# Changing a minibinder against a GFA family protein

The target is a GFA family protein from Roseobacteraceae.

Target sequence: MRFTCRCGDCILVAEGAPIIAADCCCKSCRTAAARMEALEAAPRVTDVHGATPFVACRKDRVRLLAGEENLAQMWLKDGASTRRVIATCCNTPMFLEFEKGHWLSLYKDRLPEADQPPAALRTMTKDLDDPSALPDDVPNAKSHTVGFMWRLLTAWARMGFKAPRNDWGRRPLPSEAA

Starting binder sequence: DFEEFFDTDDDEENALIFLAMAKRLAKIYRRDNGMSNEEIIEQVIDFAEEFYDVSEEEARELLERI

Folding the sequences together gives this model.
């Protein structure tokens, strides 16, 4: 799977099957999306339902082919456990990382539409203003389900219970004052 | 598969189920990998904190009860 920023200068390749594709409705993802979408000419990352589509891939199966110099990180607050990495060349969100986790959550819109895996579920729907308005096309989970967490746990076990460090985009996002 | 989209309305119960799964999985795979129990326990606690609305102290207490 080839994830590209909007201008094509930043390229991530994920090999093999993803751990899971999921659409996240949590407050943190919605807050992050609003901030990133406010950047100059930034693409949208939320769908019409307020969910953010992600593809979770093992960190040891994601390679950076190009554009590391354009990557910068954003934290929602001091001491946060997750960061978002943006391609500053075109203000394109590339991935979300839980620092201590063994996976990257790649923004699904960075794949060509034909290559996008279908969402297995929506998560954290309790954080939406009106969860009852969601369609019944995929399971709508209030929180993180047993099946979702089982897929993360089994991937971790197959990696020998390791969580590799990811060093990409370890510089602050320069244009916060837009 | 676990019924892959099952959850409850209680974050503490969800965390307990998650911790029980992680503990069983670690026993199976740890024998083959040689990782310390302490390293696995700390990571499992970090997952519980991240994905469920539980504190580190609550997660440790739940894990000891299993």
């Amino acid at each position: 799977m080839r994830f590209t920023c909007r201008c094509g200068d930043c390229i991530l390749v994920a090999e093999g099957a993803p751990i899971i594709a999921a659409d996240c409705c949590c407050k943190s993802c919605r807050t992050a999306a609003a901030r990133m979408e406010a950047l100059e000419a930034a693409p949208r990352v939320t769908d019409v339902h307020g969910a953010t589509p992600f593809v979770a891939c093992r960190k040891d199966r994601v390679r950076l082919l190009a554009g590391e110099e354009n990557l910068a990180q954003m934290w929602l607050k001091d001491g946060a456990s997750t960061r978002r990495v943006i391609a500053t060349c075109c203000n394109t969100p590339m991935f979300l990382e839980f620092e201590k986790g063994h996976w990257l959550s790649l923004y699904k819109d960075r794949l060509p539409e034909a290559d996008q895996p279908p969402a297995a579920l929506r998560t954290m729907t309790k954080d939406l203003d009106d969860p009852s308005a969601l369609p019944d096309d995929v399971p709508n989970a209030k929180s993180h389900t047993v099946g979702f967490m089982w897929r993360l746990l089994t991937a971790w076990a197959r990696m020998g219970f390791k969580a590799p460090r990811n060093d990409w985009g370890r510089r602050p996002l320069p244009s916060e004052a837009a | 598969d676990f019924e892959e989209f099952f959850d409850t309305d209680d974050d503490e119960e969800n965390a307990l189920i998650f911790l029980a799964m992680a503990k069983r999985l670690a026993k199976i795979y740890r024998r083959d990998n040689g990782m310390s129990n302490e390293e696995i326990i700390e990571q499992v606690i970090d997952f519980a904190e991240e994905f469920y609305d539980v504190s580190e102290e609550e997660a440790r207490e739940l894990l000891e009860r299993i």

Every structure and every effect on binding described here is computed rather than measured.

1. What happens when the starting binder takes on two aromatic side chains, through D11W and R30Y? The mutant is far less likely to bind, by the model. Asp11, in the binder's first helix, forms a salt bridge with target Lys126, while binder Arg30 has no lasting contact. The model cannot place the mutant reliably, so there are no new contacts to explain the result. The starting design remains the baseline.

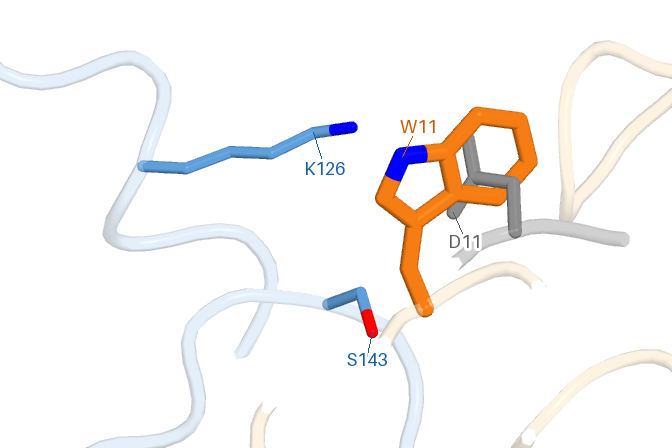
D11W is shown near target Lys126 and Ser143, with the old side chain gray, the new one orange and the target's residues blue. Throughout, dashed lines are the polar contacts of just the one model drawn; the description keeps to bonds found in a majority of the models.

2. How does the binder fare with E4N, F6S, R30M and E50I? These changes are predicted to diminish binding and are dropped. In the binder's opening loop, Glu4 and Phe6 use their backbones to hydrogen-bond with the target stretch from Thr145 to Gly147, and both replacements let go. Ile50 keeps Glu50's contact with target Phe98 but loses its hydrogen bond to Ser81, and Met30 stays out of the interface. The looser loop may contribute to the decline.

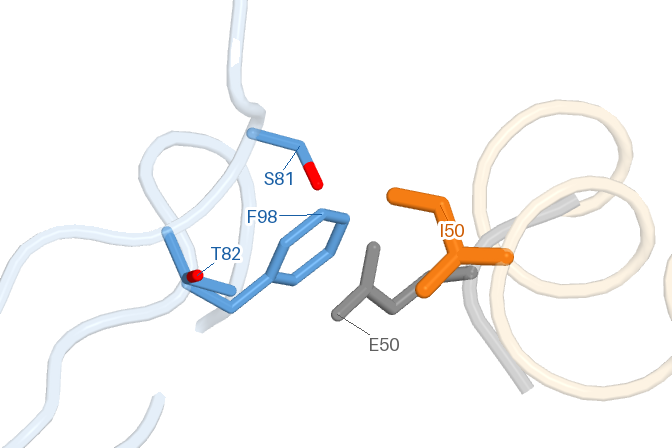
E50I is shown with target Ser81, Thr82 and Phe98.

3. What if E50I comes with E13A, M35I and Q43R instead? The calculation favors this mutant, which becomes the baseline. In the binder's second helix, Arg43 preserves glutamine's contact with target Trp156 and its hydrogen bond to the Lys100 backbone, and the longer side chain also rests against that lysine. Ile35 and Ile50 keep their predecessors' contacts with target Phe161 and Phe98, respectively, while Ala13 has no steady partner. Better nonpolar packing may be the reason, but no single change can take the credit.

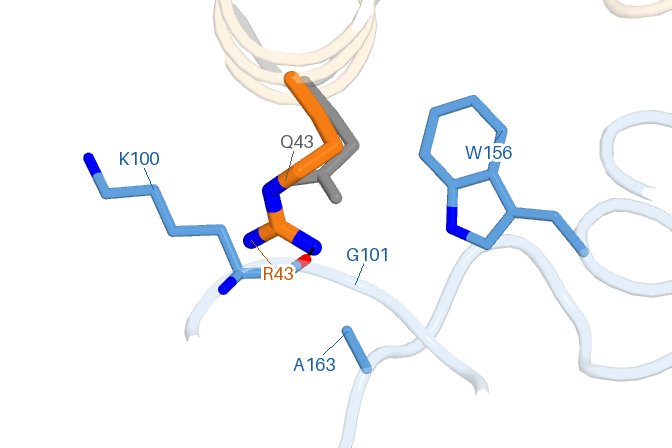
Q43R appears with target Lys100, Gly101, Trp156 and Ala163.

4. What do F2Y, F5L, D7R and I40M do to this baseline? The result is expected to be a much weaker binder. Binder Asp7 lies against target Ala141 and Lys142 and hydrogen-bonds to the latter's backbone. Arg7 holds neither, perhaps because a positive charge suits a site beside lysine poorly. Tyr2 reaches target Trp150, Leu5 stays free, and Met40 keeps Ile40's partners, but binder Arg43 loses its hold on target Lys100.

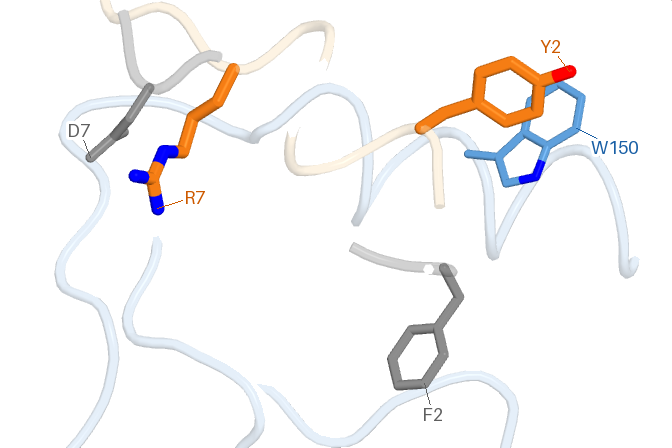
D7R and F2Y are shown with target Trp150, with the old binder overlaid on the new pose.

5. What comes of combining E4D, D9L, D46E and F47K? The calculation strongly disfavors the mutant and finds no dependable way to seat it. In the baseline, binder Phe47 nestles among target Phe98, His102, Trp103 and Trp156, and binder Asp46 pairs with target Lys100, while Glu4 and Asp9 only graze the target. Putting a charge into that aromatic pocket is the likeliest cost, though it is not tested alone.

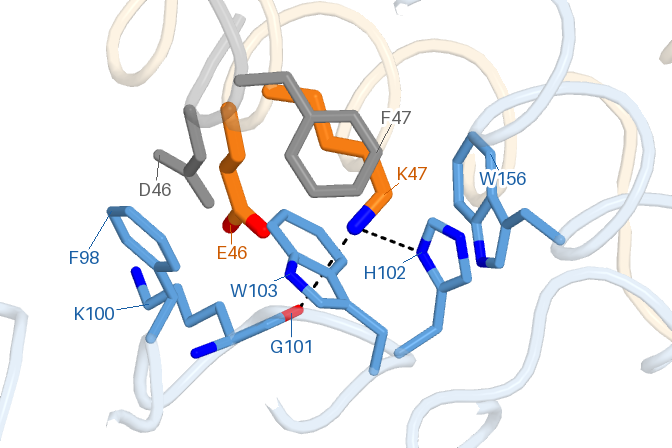
F47K and D46E are drawn with target Phe98, Lys100, His102, Trp103 and Trp156.

6. How do D7K and N33A affect the binder? They are predicted to diminish binding. Lys7 gives up the aspartate's contacts with target Ala141 and Lys142, much as arginine does. Ala33 loses the asparagine's contact with target Gly160 and merely brushes Lys162. Either loss could matter.

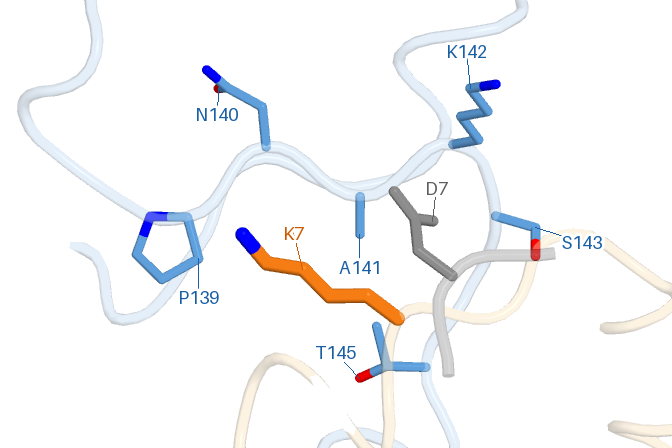
D7K is shown beside target Pro139 through Ser143, along with Thr145.

7. What about F2L together with M21Y? By the model, this mutant is much less likely to bind. Binder position 2 has no stable contact before or after, whereas Met21, on the first helix, lies across target Val146, Trp150 and Leu153. Tyr21 loses Leu153, and binder Leu25 and Ile40 also shed contacts. A rigid ring probably fits this surface less well than flexible methionine.

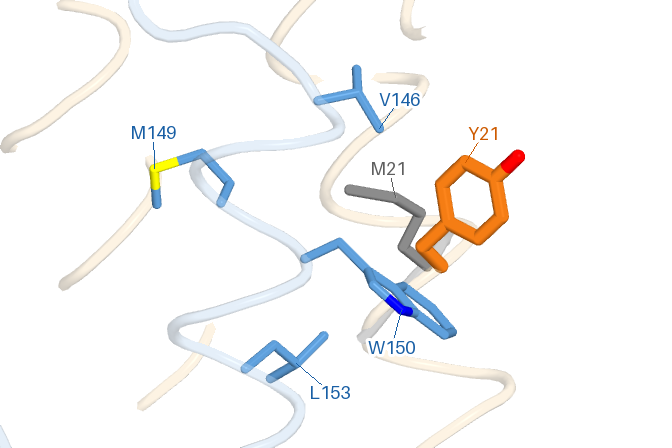
M21Y appears with target Val146, Met149, Trp150 and Leu153.

8. Where do L25V and N37D lead? They are predicted to boost binding greatly, and both join the baseline. Binder Leu25 touches target Trp150, Leu153, Thr154 and Ala157. The shorter Val25 keeps Trp150 and Leu153 and trades the others for Phe161, while binder Asn33 gains a hydrogen bond to the backbone of target Gly160. Valine may let the helices settle together more snugly. Asp37 has no steady target contact but could stabilize the start of the binder's second helix, so the credit cannot be assigned.

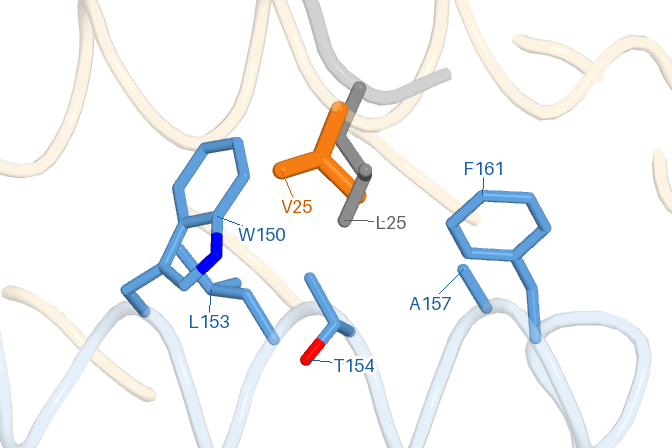
L25V is drawn with target Trp150, Leu153, Thr154, Ala157 and Phe161.

9. What follows from D11P and A26I, both in the first helix? Predicted binding is about the same, and the baseline stands. Pro11 gives up the salt bridge to target Lys126, but Ile26 leans on target Phe161, which alanine hardly reaches, and binder Asp9 forms a salt bridge with target Lys142. The gains and losses may cancel.

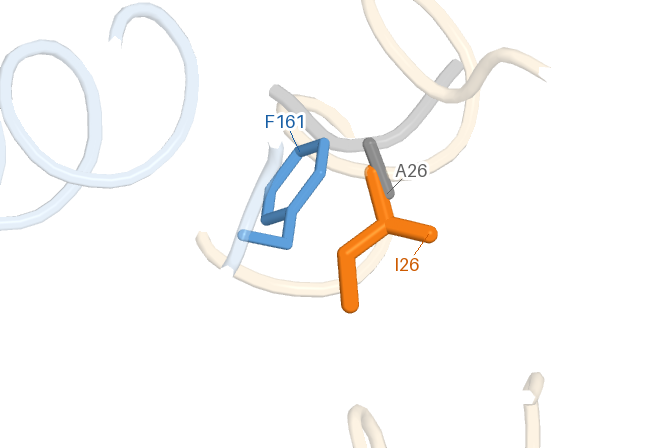
A26I is shown beside target Phe161.

10. How does the model respond to F2W and F47Q? It expects a far weaker binder. Trp2, like Phe2, finds no regular partner. Gln47 retains target Phe98 but loses His102, Trp103 and Trp156, and binder Arg43 and Asp46 no longer rest against target Lys100. The pocket seems to need a large nonpolar ring, for which even an uncharged polar side chain is a poor substitute.

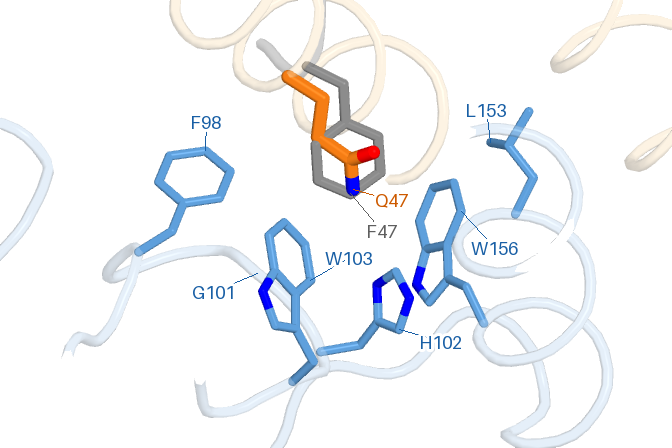
F47Q appears with target Phe98, His102, Trp103, Leu153 and Trp156.

11. What is the effect of F6Y, D9E, M21R and Y29S? This combination is heavily disfavored by the calculation, which yields no trustworthy bound arrangement. In the baseline, Phe6 and Asp9 only skim the target, but Met21 covers a hydrophobic patch and Tyr29 lies against target Ala157 and Phe161. Adding a charge at position 21 and removing the ring at 29 could each undermine that packing.

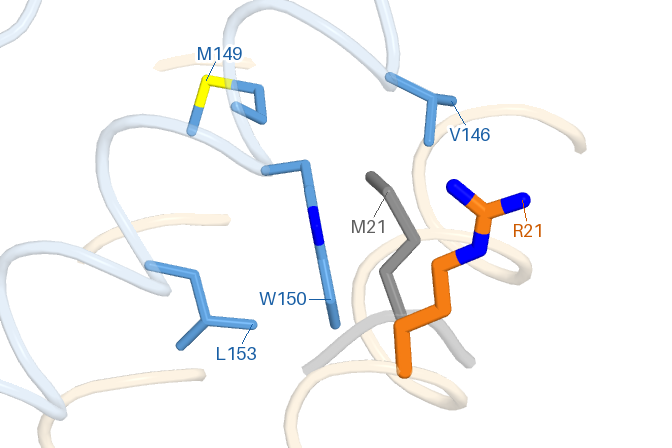
M21R is shown with target Val146, Met149, Trp150 and Leu153.

12. What happens with F18K, N33Q, D46Y and Y52R? Binding is predicted to diminish sharply, and the binder shifts on the target. Binder Phe18 and Tyr52 both cover target Met149 in the baseline. Lys18 keeps that contact and bonds to the backbone of target His144 but leaves Leu153, while Arg52 abandons His144 and Met149 for target Ser28. Gln33 loses the hydrogen bond to target Gly160, and Tyr46 swaps the salt bridge with target Lys100 for bonds to the backbone there. The new polar contacts apparently cannot replace what is lost.

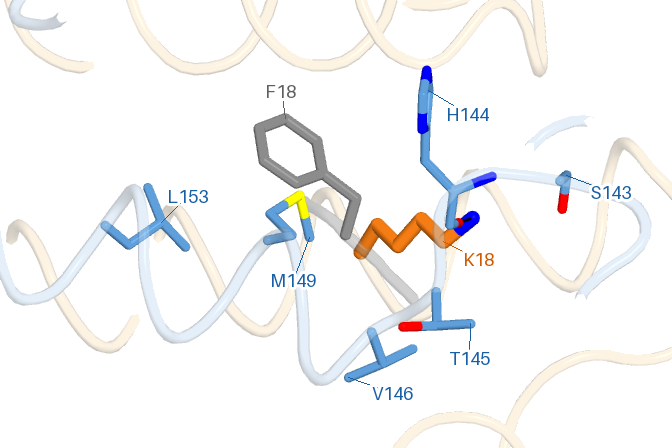
F18K is drawn with target Ser143 through Val146, Met149 and Leu153.

13. What do two methionines, F6M and I40M, bring? The mutant is less likely to bind, by the model. Met6 loses Phe6's faint contact with target Val146, and Met40 touches target Trp156 and Phe161 just as Ile40 does. Binder Asn33 loses its hydrogen bond to target Gly160, which may matter, but the contacts offer no clear explanation.

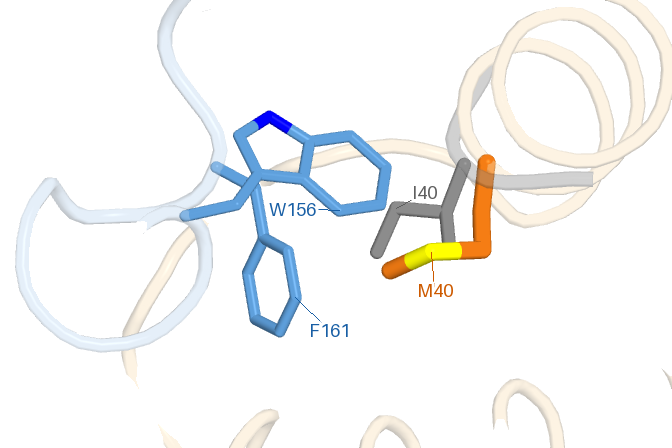
I40M appears with target Trp156 and Phe161.

14. And if I40M is joined by D7M, D11K and F51T? The calculation strongly disfavors the mutant, which sits differently on the target. Binder Phe51 fits among target Trp103, His144, Met149 and Leu152, whereas the small Thr51 only grazes Phe98. Lys11 loses the salt bridge to target Lys126, Met40 loses target Trp156, and Met7 moves onto the target stretch around His144 and Val146. Emptying the Phe51 site is a plausible cause among several.

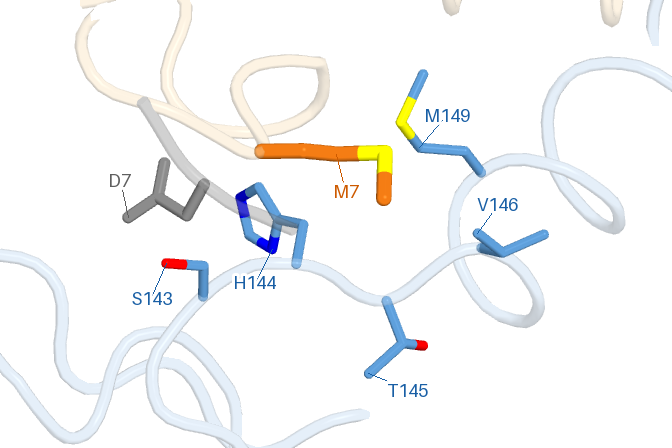
D7M is shown with target Ser143 through Val146 and Met149, with the old binder overlaid on the new pose.

15. How do E4I, D9E, I40Q and R43H play out? A much weaker binder is expected, despite some new contacts. Ile4 reaches target Pro139, Glu9 meets target Lys126 and Lys142, and His43 hydrogen-bonds to target His102. Gln40 still touches target Trp156 and Phe161, but its polar amide probably suits those rings less well than isoleucine does. Binder Asn33 also comes away from target Gly160.

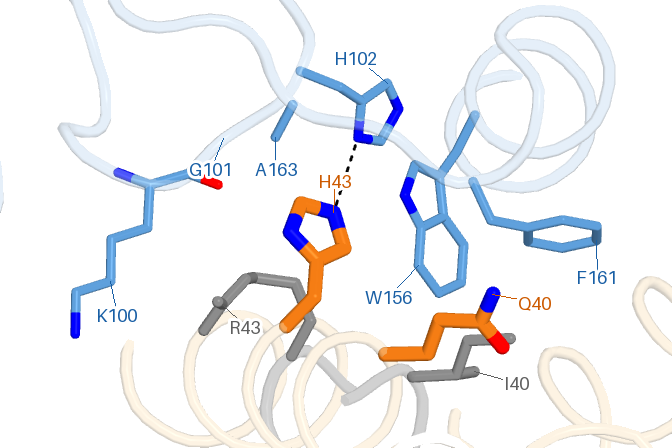
R43H and I40Q are drawn with target Lys100, Gly101, His102, Trp156 and Phe161.

The best design is mutant 8, which carries E13A, L25V, M35I, N37D, Q43R and E50I. By the model, it is far more likely to bind than the starting design.

Final binder sequence: DFEEFFDTDDDEANALIFLAMAKRVAKIYRRDNGISDEEIIERVIDFAEIFYDVSEEEARELLERI

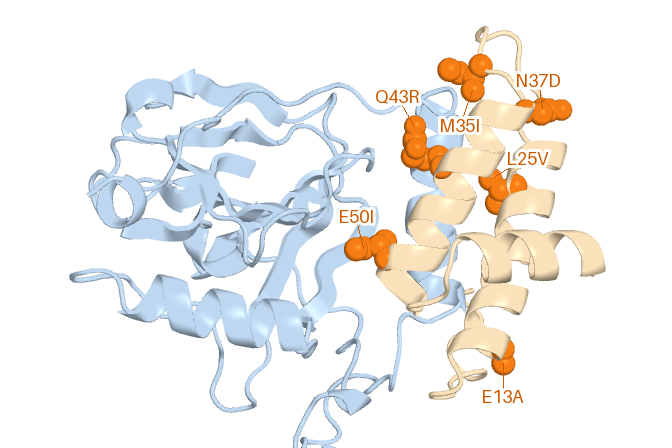
The whole final complex is shown with the target pale blue, the binder pale orange and the side chains that differ from the start as orange spheres.

For this target, the predictions favor a hydrophobic face spread over two binder helices. On the first, Phe18, flexible Met21 and compact Ala22 and Val25 cover the target surface around Met149, Trp150 and Leu153. On the second, aromatic Phe47, Phe51 and Tyr52 fill the region lined by target Phe98, Trp103, His144, Met149 and Trp156, with binder Ile50 at its edge. Binder Tyr29, Ile35, Ile40 and Val44 extend the nonpolar packing over target Trp156 and Phe161.

Around the rim, the favored design places Asp7 by the backbone of target Lys142 and Ser143, Asn33 at target Gly160, and Arg43 and Asp46 beside target Lys100. The salt bridge from binder Asp11 to target Lys126 appears replaceable when other contacts compensate.

Because every mutant combines changes, the cautions for single positions are inferences. The predictions argue against a positive charge at binder position 7, tyrosine or arginine at 21, methionine or glutamine at 40, and charged or polar substitutes for the aromatic rings at 18, 29, 51, 52 and especially 47.